Mutating a minibinder against shikimate kinase

Target, shikimate kinase from Clostridium senegalense: MKNVILIGMSLSGKSTLGFRLAERIGYKFLDTDKIISKNEKMTVKDIFKIKGEEYFRNLESDFIDKIPEDQSLLISTGGGMPIYNNNLYKLKKKGKVVFLNVPMELLLLRAKHIKDRPLLKGNYKEKMQELYNQRESIYNKADIIVDLEENIDENLNKLINKLRLG

Starting binder, 72 residues: DRRRRRRKKRDELRMYEEPMELLRDIMLLLKREIRKSDGDDPEEKEKLIDEIDKFYEEASEELEEAMEKINQ

Modelled complex:
């Protein structure tokens, strides 16, 4: 069966929804950040701190190259994975890419535990909007775009319906 | 009901993992803005970057502690 690959902003629920979807459709769930972290024997935070951003982006690219096609995998990606190294197009060769499109209002509500700091030069809400603006055009090139809401069960039904039609 | 509670706990823990990524992406965005700023003192730029790294470390620890409480 064709793989399913979830992309979208941080806080869109890729891991939570992805795990639940994989259970529903009988797919094996993979979280790219967890696998990279396990292979490097370091947290993603420490990889960025010790080896830098470019190193991590190369690990993401290498991961994608190794994805076997047609293995009934449900893959949850980090928010930046499709953005760098032409990775969106590489992901499309490995499976059906699904953009989890969560309204910014809901993403901001989910980010409530991130406190504003003077160093943010504004606030986290403005920074989240800037991040989305930089990434939006790539996310919208997904094979399927699913507009999500707050309720996880309704979102699962939407995802299943979209996958059956697409 | 034990199965339902375990699922809720697992879902909640996964929700905290995504904020770690968002925090990192914001810090990287801020660092790029500082490094691209022309006319600023290089020493002041390095001080600001060090402060961003310190903030990132502290905020990450807060999130990890919250995840630990949920796991208990």

The site took in the target's phosphate-binding loop around S10 to G13, a second loop from H113 to L120, and nearby helices with both greasy and charged side chains. The binder laid its first helix across this surface, with its second helix near the target's K45 and R117. All structures and binding effects here were predicted by computer, and none were measured. Each step began from the current lead, initially the starting binder. Mutations always refer to the binder.

Step 1, R10→W with R32→I, was predicted to bind much worse. In the first helix, R10 had rested on the target's F19, and R32 had formed a salt bridge with the target's E53. Isoleucine cannot pair with an acid, which may have mattered, but the variant had no reliable placement from which to judge either mutation.

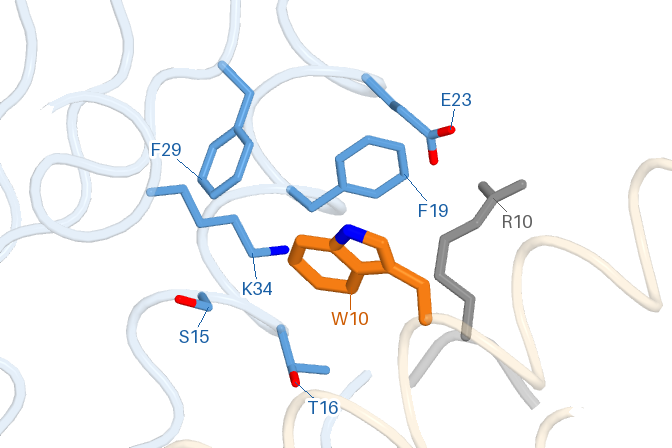
R10→W near the target's F19 and E23, with the variant overlaid on the earlier pose, the old side chain gray, the new one orange and target residues blue. The close-ups each come from a single predicted structure, whose polar contacts are dashed; the discussion ignores those that don't recur across predictions.

Step 2 combined R32→F with Y56→L and was predicted to be very harmful. It removed the charge facing the target's E53, along with a second-helix aromatic ring that had leaned on the target's K45. Either loss could have contributed, and where this variant would sit was uncertain.

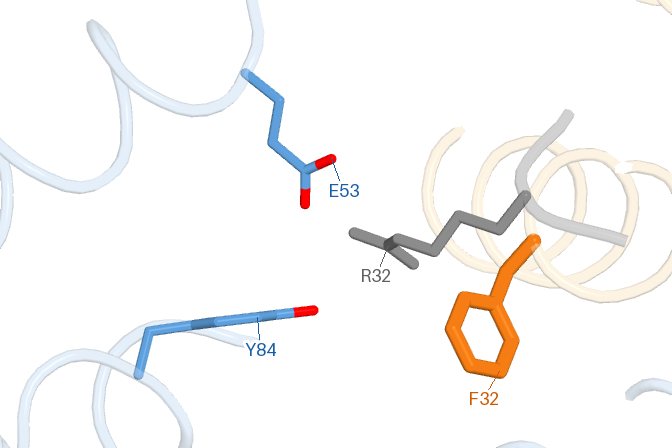
R32→F beside the target's E53 and Y84.

Step 3 tried E17→K and I26→E, and binding was predicted to be far worse. The binder's E17 had paired with the target's K34 while lying near its D31, so reversing the charge could have swapped one repulsion for another. I26 had packed against the target's K127, and a glutamate may have been too polar there. No dependable pose emerged to check either idea.

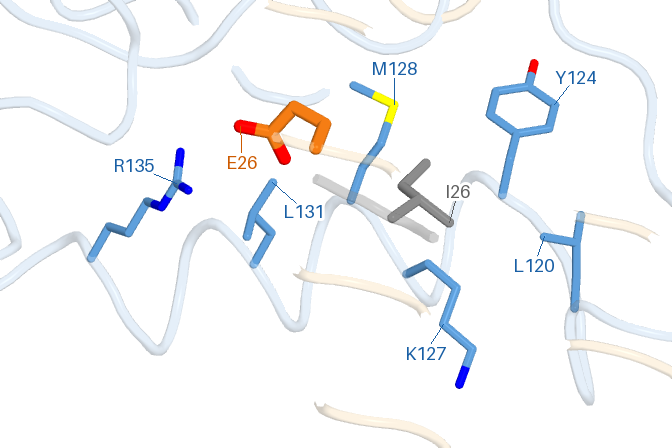
I26→E near the target's L120, K127 and M128, with the variant overlaid on the earlier pose.

In step 4, R24→Y and E33→L were predicted to do serious harm. R24 had lain against the target's V44 and F48, where a rigid ring might fit less easily than a flexible chain. E33 had bridged to the target's K127, though close to the like charge of its E130. The model could not place this variant with confidence, and the starting binder remained the current lead.

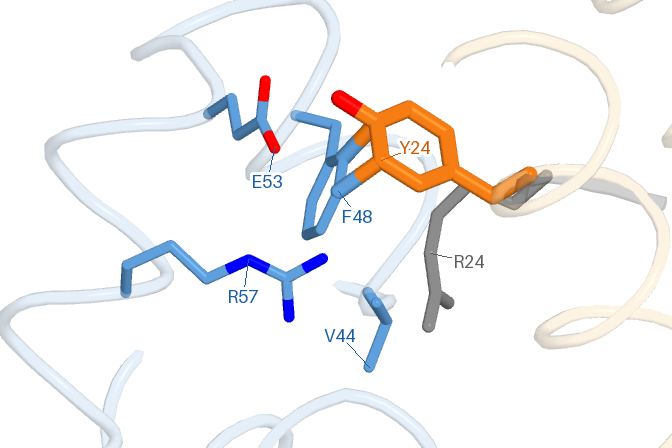
R24→Y among the target's V44, F48, E53 and R57.

Step 5, E57→L with E62→S in the second helix, was predicted to be harmless, though no improvement. E57's salt bridges to the target's K45 and K49 became leucine packing against the same lysines, whose long stems offer some nonpolar surface. At position 62, a hydrogen bond replaced the salt bridge to the target's R117. These charge pairs appeared replaceable, but the mutations were not kept.

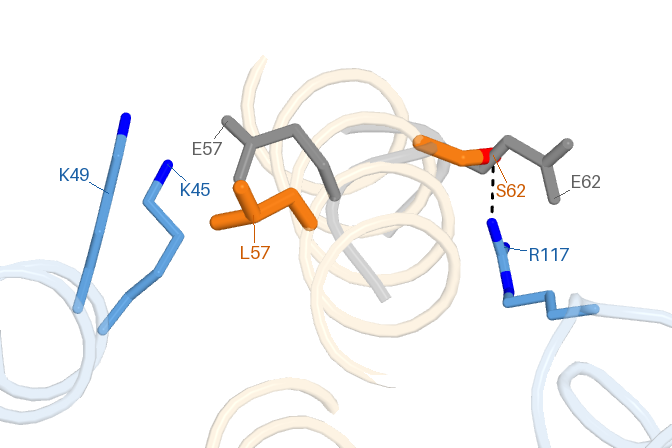
E57→L and E62→S with the target's K45, K49 and R117.

Step 6 introduced L22→G and D25→L, giving a design predicted to bind much worse, with no trustworthy pose. L22 had nestled among the target's S10, L11, I114 and M128, while D25 had touched its L131 and paired with its R135. Glycine removes the packing side chain and tends to loosen a helix, and leucine cannot form a salt bridge, so both were plausible causes.

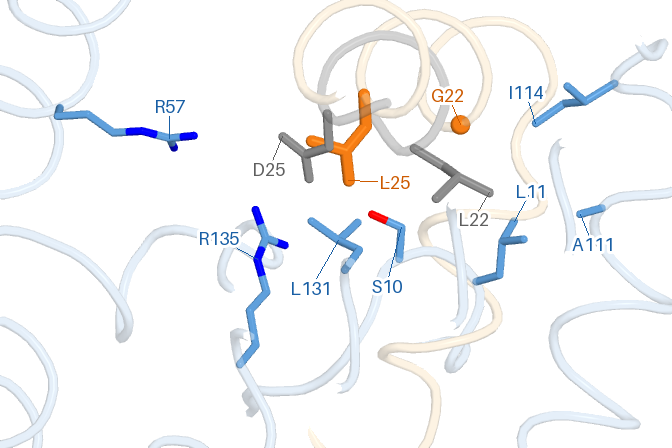
L22→G and D25→L near the target's L11, I114, L131 and R135, with the variant overlaid on the earlier pose.

Step 7 brought R14→F and P19→D, and the result was predicted to bind much better. R14 had packed on the target's S15 and F19, but put a positive charge near its K34. Phenylalanine kept that packing, added the target's T16 and removed the repulsion. P19 had touched the target's L11 and H113, whereas aspartate hydrogen-bonded to H113. Taking proline out of a helix may also have helped, though the two mutations could not be credited separately. This became the current lead.

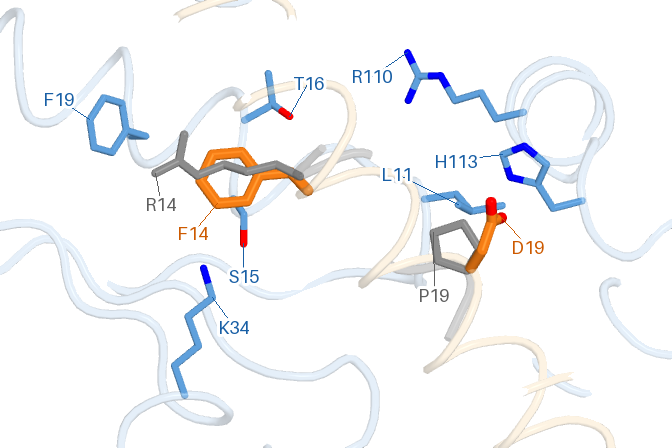
R14→F and P19→D with the target's S15, T16, F19, K34 and H113.

Step 8 added D11→E and F55→D, which together were predicted to be helpful. The longer E11 kept the salt bridge to the target's R20 and also packed on its T16. In the second helix, F55 had touched the target's R117, L119 and L120, while D55 sat against its P118 and L119. Elsewhere, the binder's E21 gained a salt bridge to the target's K14. The local contacts did not explain why giving up the ring should suit this loop. Both mutations joined the current lead.

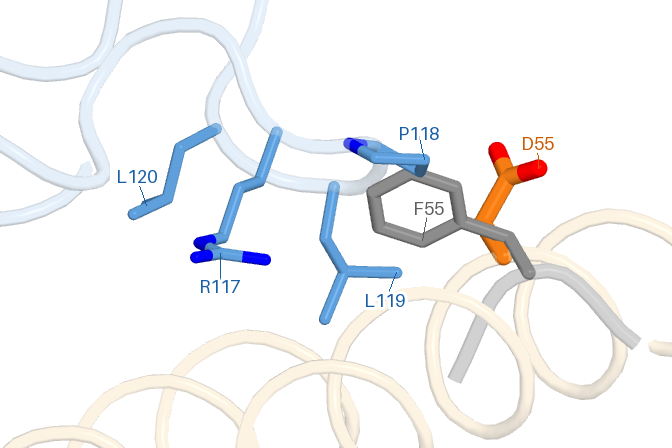
F55→D against the target's R117, P118, L119 and L120.

With E11→W and L28→H, step 9 was predicted to bind worse. Tryptophan touched the target's T16 and I152 but gave up the salt bridge to its R20. In the first helix, L28 had packed on the target's F48 and E53, and the more polar histidine retained only F48. The extra reach of the tryptophan apparently did not offset these losses.

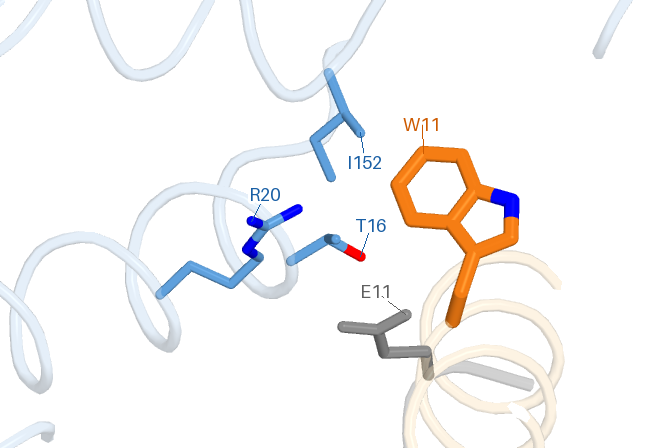
E11→W near the target's T16, R20 and I152.

Step 10 paired E11→L with L28→H and was predicted to be harmful. Leucine held on to the target's T16, and this time histidine touched both its F48 and E53, so the missing E53 contact could not explain both results. The two variants shared the histidine and the loss of the R20 salt bridge, and either might have been responsible.

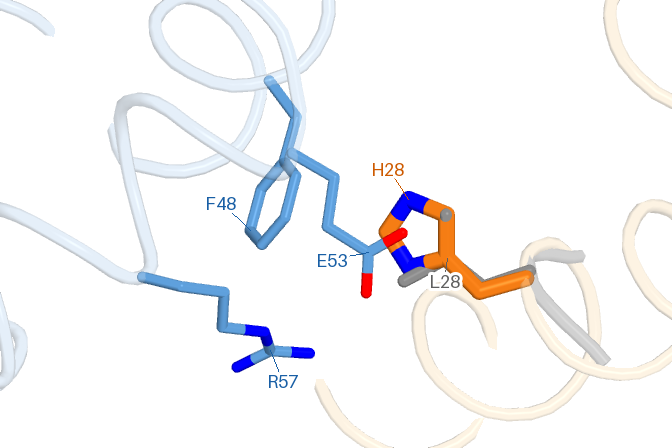
L28→H beside the target's F48, E53 and R57.

Step 11 made E18→F and D55→I, with far worse binding predicted. The binder's E18 had hydrogen-bonded to the target's backbone from L11 through K14, a loop whose amide groups suit a negative group. Phenylalanine packed on the target's L11 and S15 instead, with only a backbone hydrogen bond to its S10. I55 touched the same residues as D55, so suspicion fell mainly on position 18.

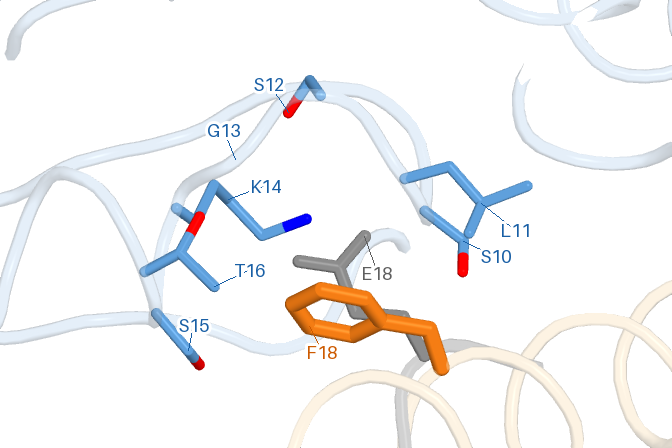
E18→F at the target's loop from S10 to T16.

For step 12, E18→S and E58→R were predicted to leave binding about the same. Serine kept a hydrogen bond to the backbone of the target's L11, and position 58 in the second helix packed on the target's P118 with either charge. A small hydrogen-bonding group may therefore have been enough at 18, unless the arginine masked a loss. The current lead stayed unchanged.

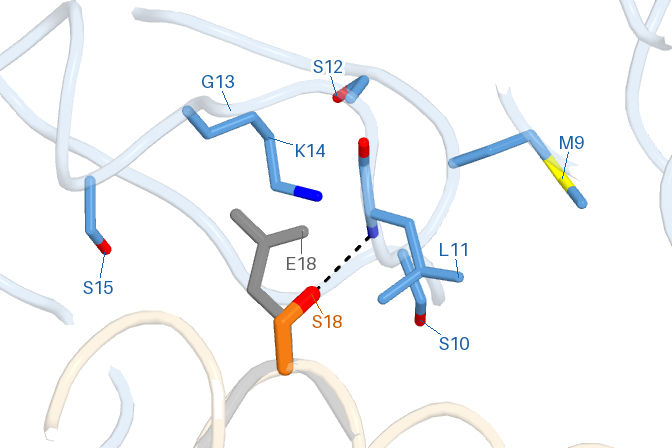
E18→S beside the target's L11, S12, G13 and K14.

The mutations of step 13, L29→N and I52→L, were predicted to be harmless. Position 29 in the first helix traded packing on the target's E130 for a hydrogen bond to its Q134, a reasonable exchange on a polar surface. Position 52 in the second helix only grazed the target's L119 with either side chain. With no clear gain, neither was carried forward.

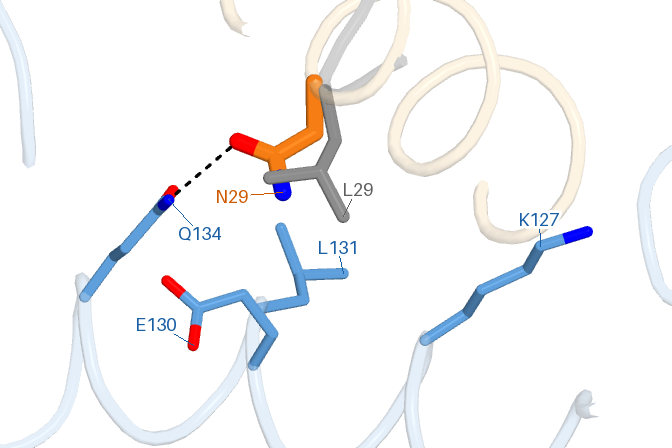
L29→N near the target's K127, E130, L131 and Q134.

Step 14, R10→Y plus E18→A, was predicted to bind worse. Tyrosine rested on the target's F19 as arginine had. Alanine still touched the target's L11 but made no hydrogen bond to the loop, and the binder's E21 lost its bridge to the target's K14. The contrast with serine suggested that hydrogen bonding mattered at 18, although the tyrosine could have contributed.

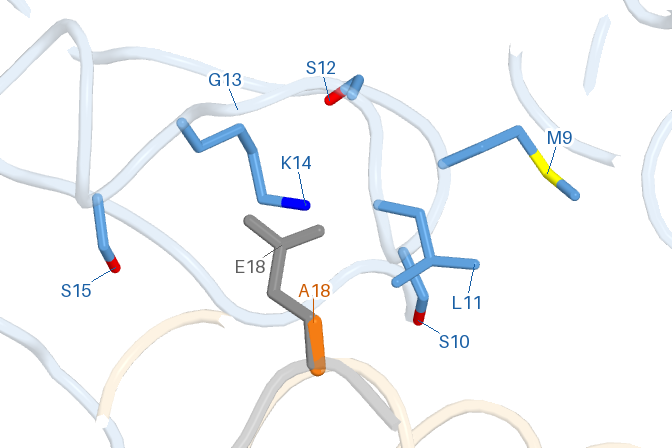
E18→A beside the target's S10, L11, G13 and K14.

In step 15, the combination of E18→I and R32→V was predicted to be very harmful. Isoleucine packed on the target's S10 and L11 without bonding to the loop backbone. Valine lost the salt bridge to the target's E53 and found no stable partner. Both positions had gone from charged to nonpolar, and the damage could not be divided between them.

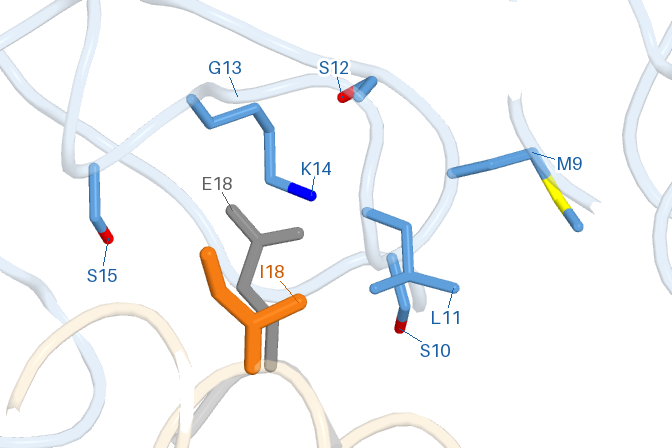
E18→I at the target's S10, L11, G13 and K14.

Step 16 tested L22→A with Y56→R, and the design was predicted to bind worse. L22 had reached the target's S10, L11 and M128, but alanine reached only L11. Y56 had packed on the target's K45 and L119, while arginine just brushed K45, a like charge. Lost packing was a likely explanation, in line with the earlier glycine at 22 and leucine at 56.

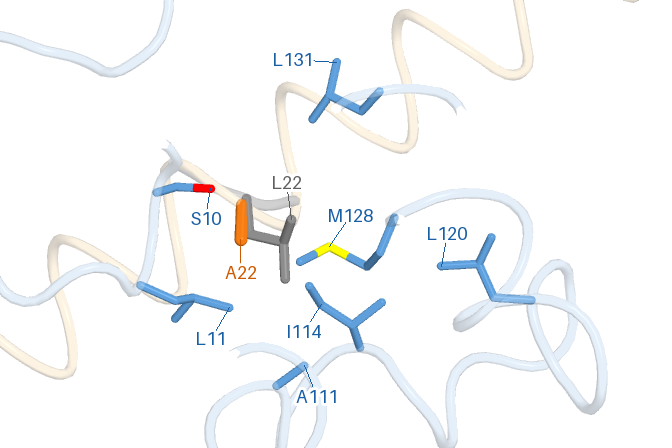
L22→A among the target's S10, L11, I114 and M128.

The best design was the one from step 8, carrying D11→E, R14→F, P19→D and F55→D. It had a confidently modelled interface and was predicted to bind much better than the start.

Final binder: DRRRRRRKKREELFMYEEDMELLRDIMLLLKREIRKSDGDDPEEKEKLIDEIDKDYEEASEELEEAMEKINQ

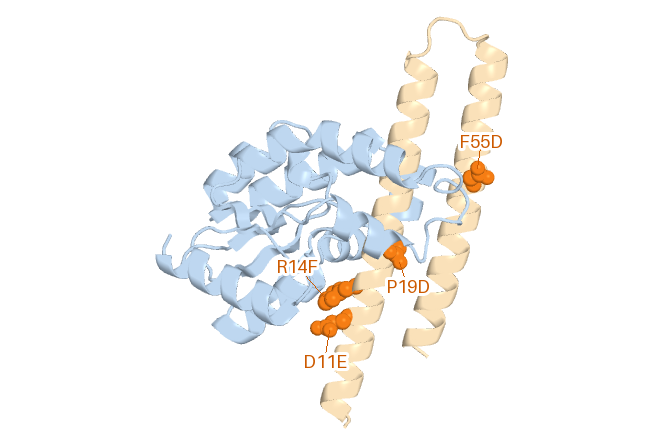
The final complex, with the target pale blue, the binder pale orange and side chains that differ from the start shown as orange spheres.

Overall, the predictions favored a first helix with polar groups against the target's loops and nonpolar groups on the neighboring patches. Binder position 18 suited a side chain able to hydrogen-bond to the loop backbone, glutamate or possibly serine, while alanine, isoleucine and phenylalanine all appeared in designs predicted to bind worse. The largest predicted gain came with phenylalanine at 14, against the target's F19, together with aspartate at 19, bonded to its H113. A further gain came with glutamate at 11, facing the target's R20, and aspartate at 55. The binder's E21 and D25 also paired with the target's K14 and R135, though E21 was never varied.

The predictions also favored keeping the binder's L22 against the target's L11 and M128, L28 against its F48, Y56 against its K45 and L119, and R32 opposite its E53. Binder positions 29, 52, 57, 58 and 62 looked more tolerant. The changes to avoid were shrinking L22, making 11, 18 or 32 nonpolar, and placing a positive charge beside the target's lysines. Since every step changed two residues, each of these single-position preferences remained an inference.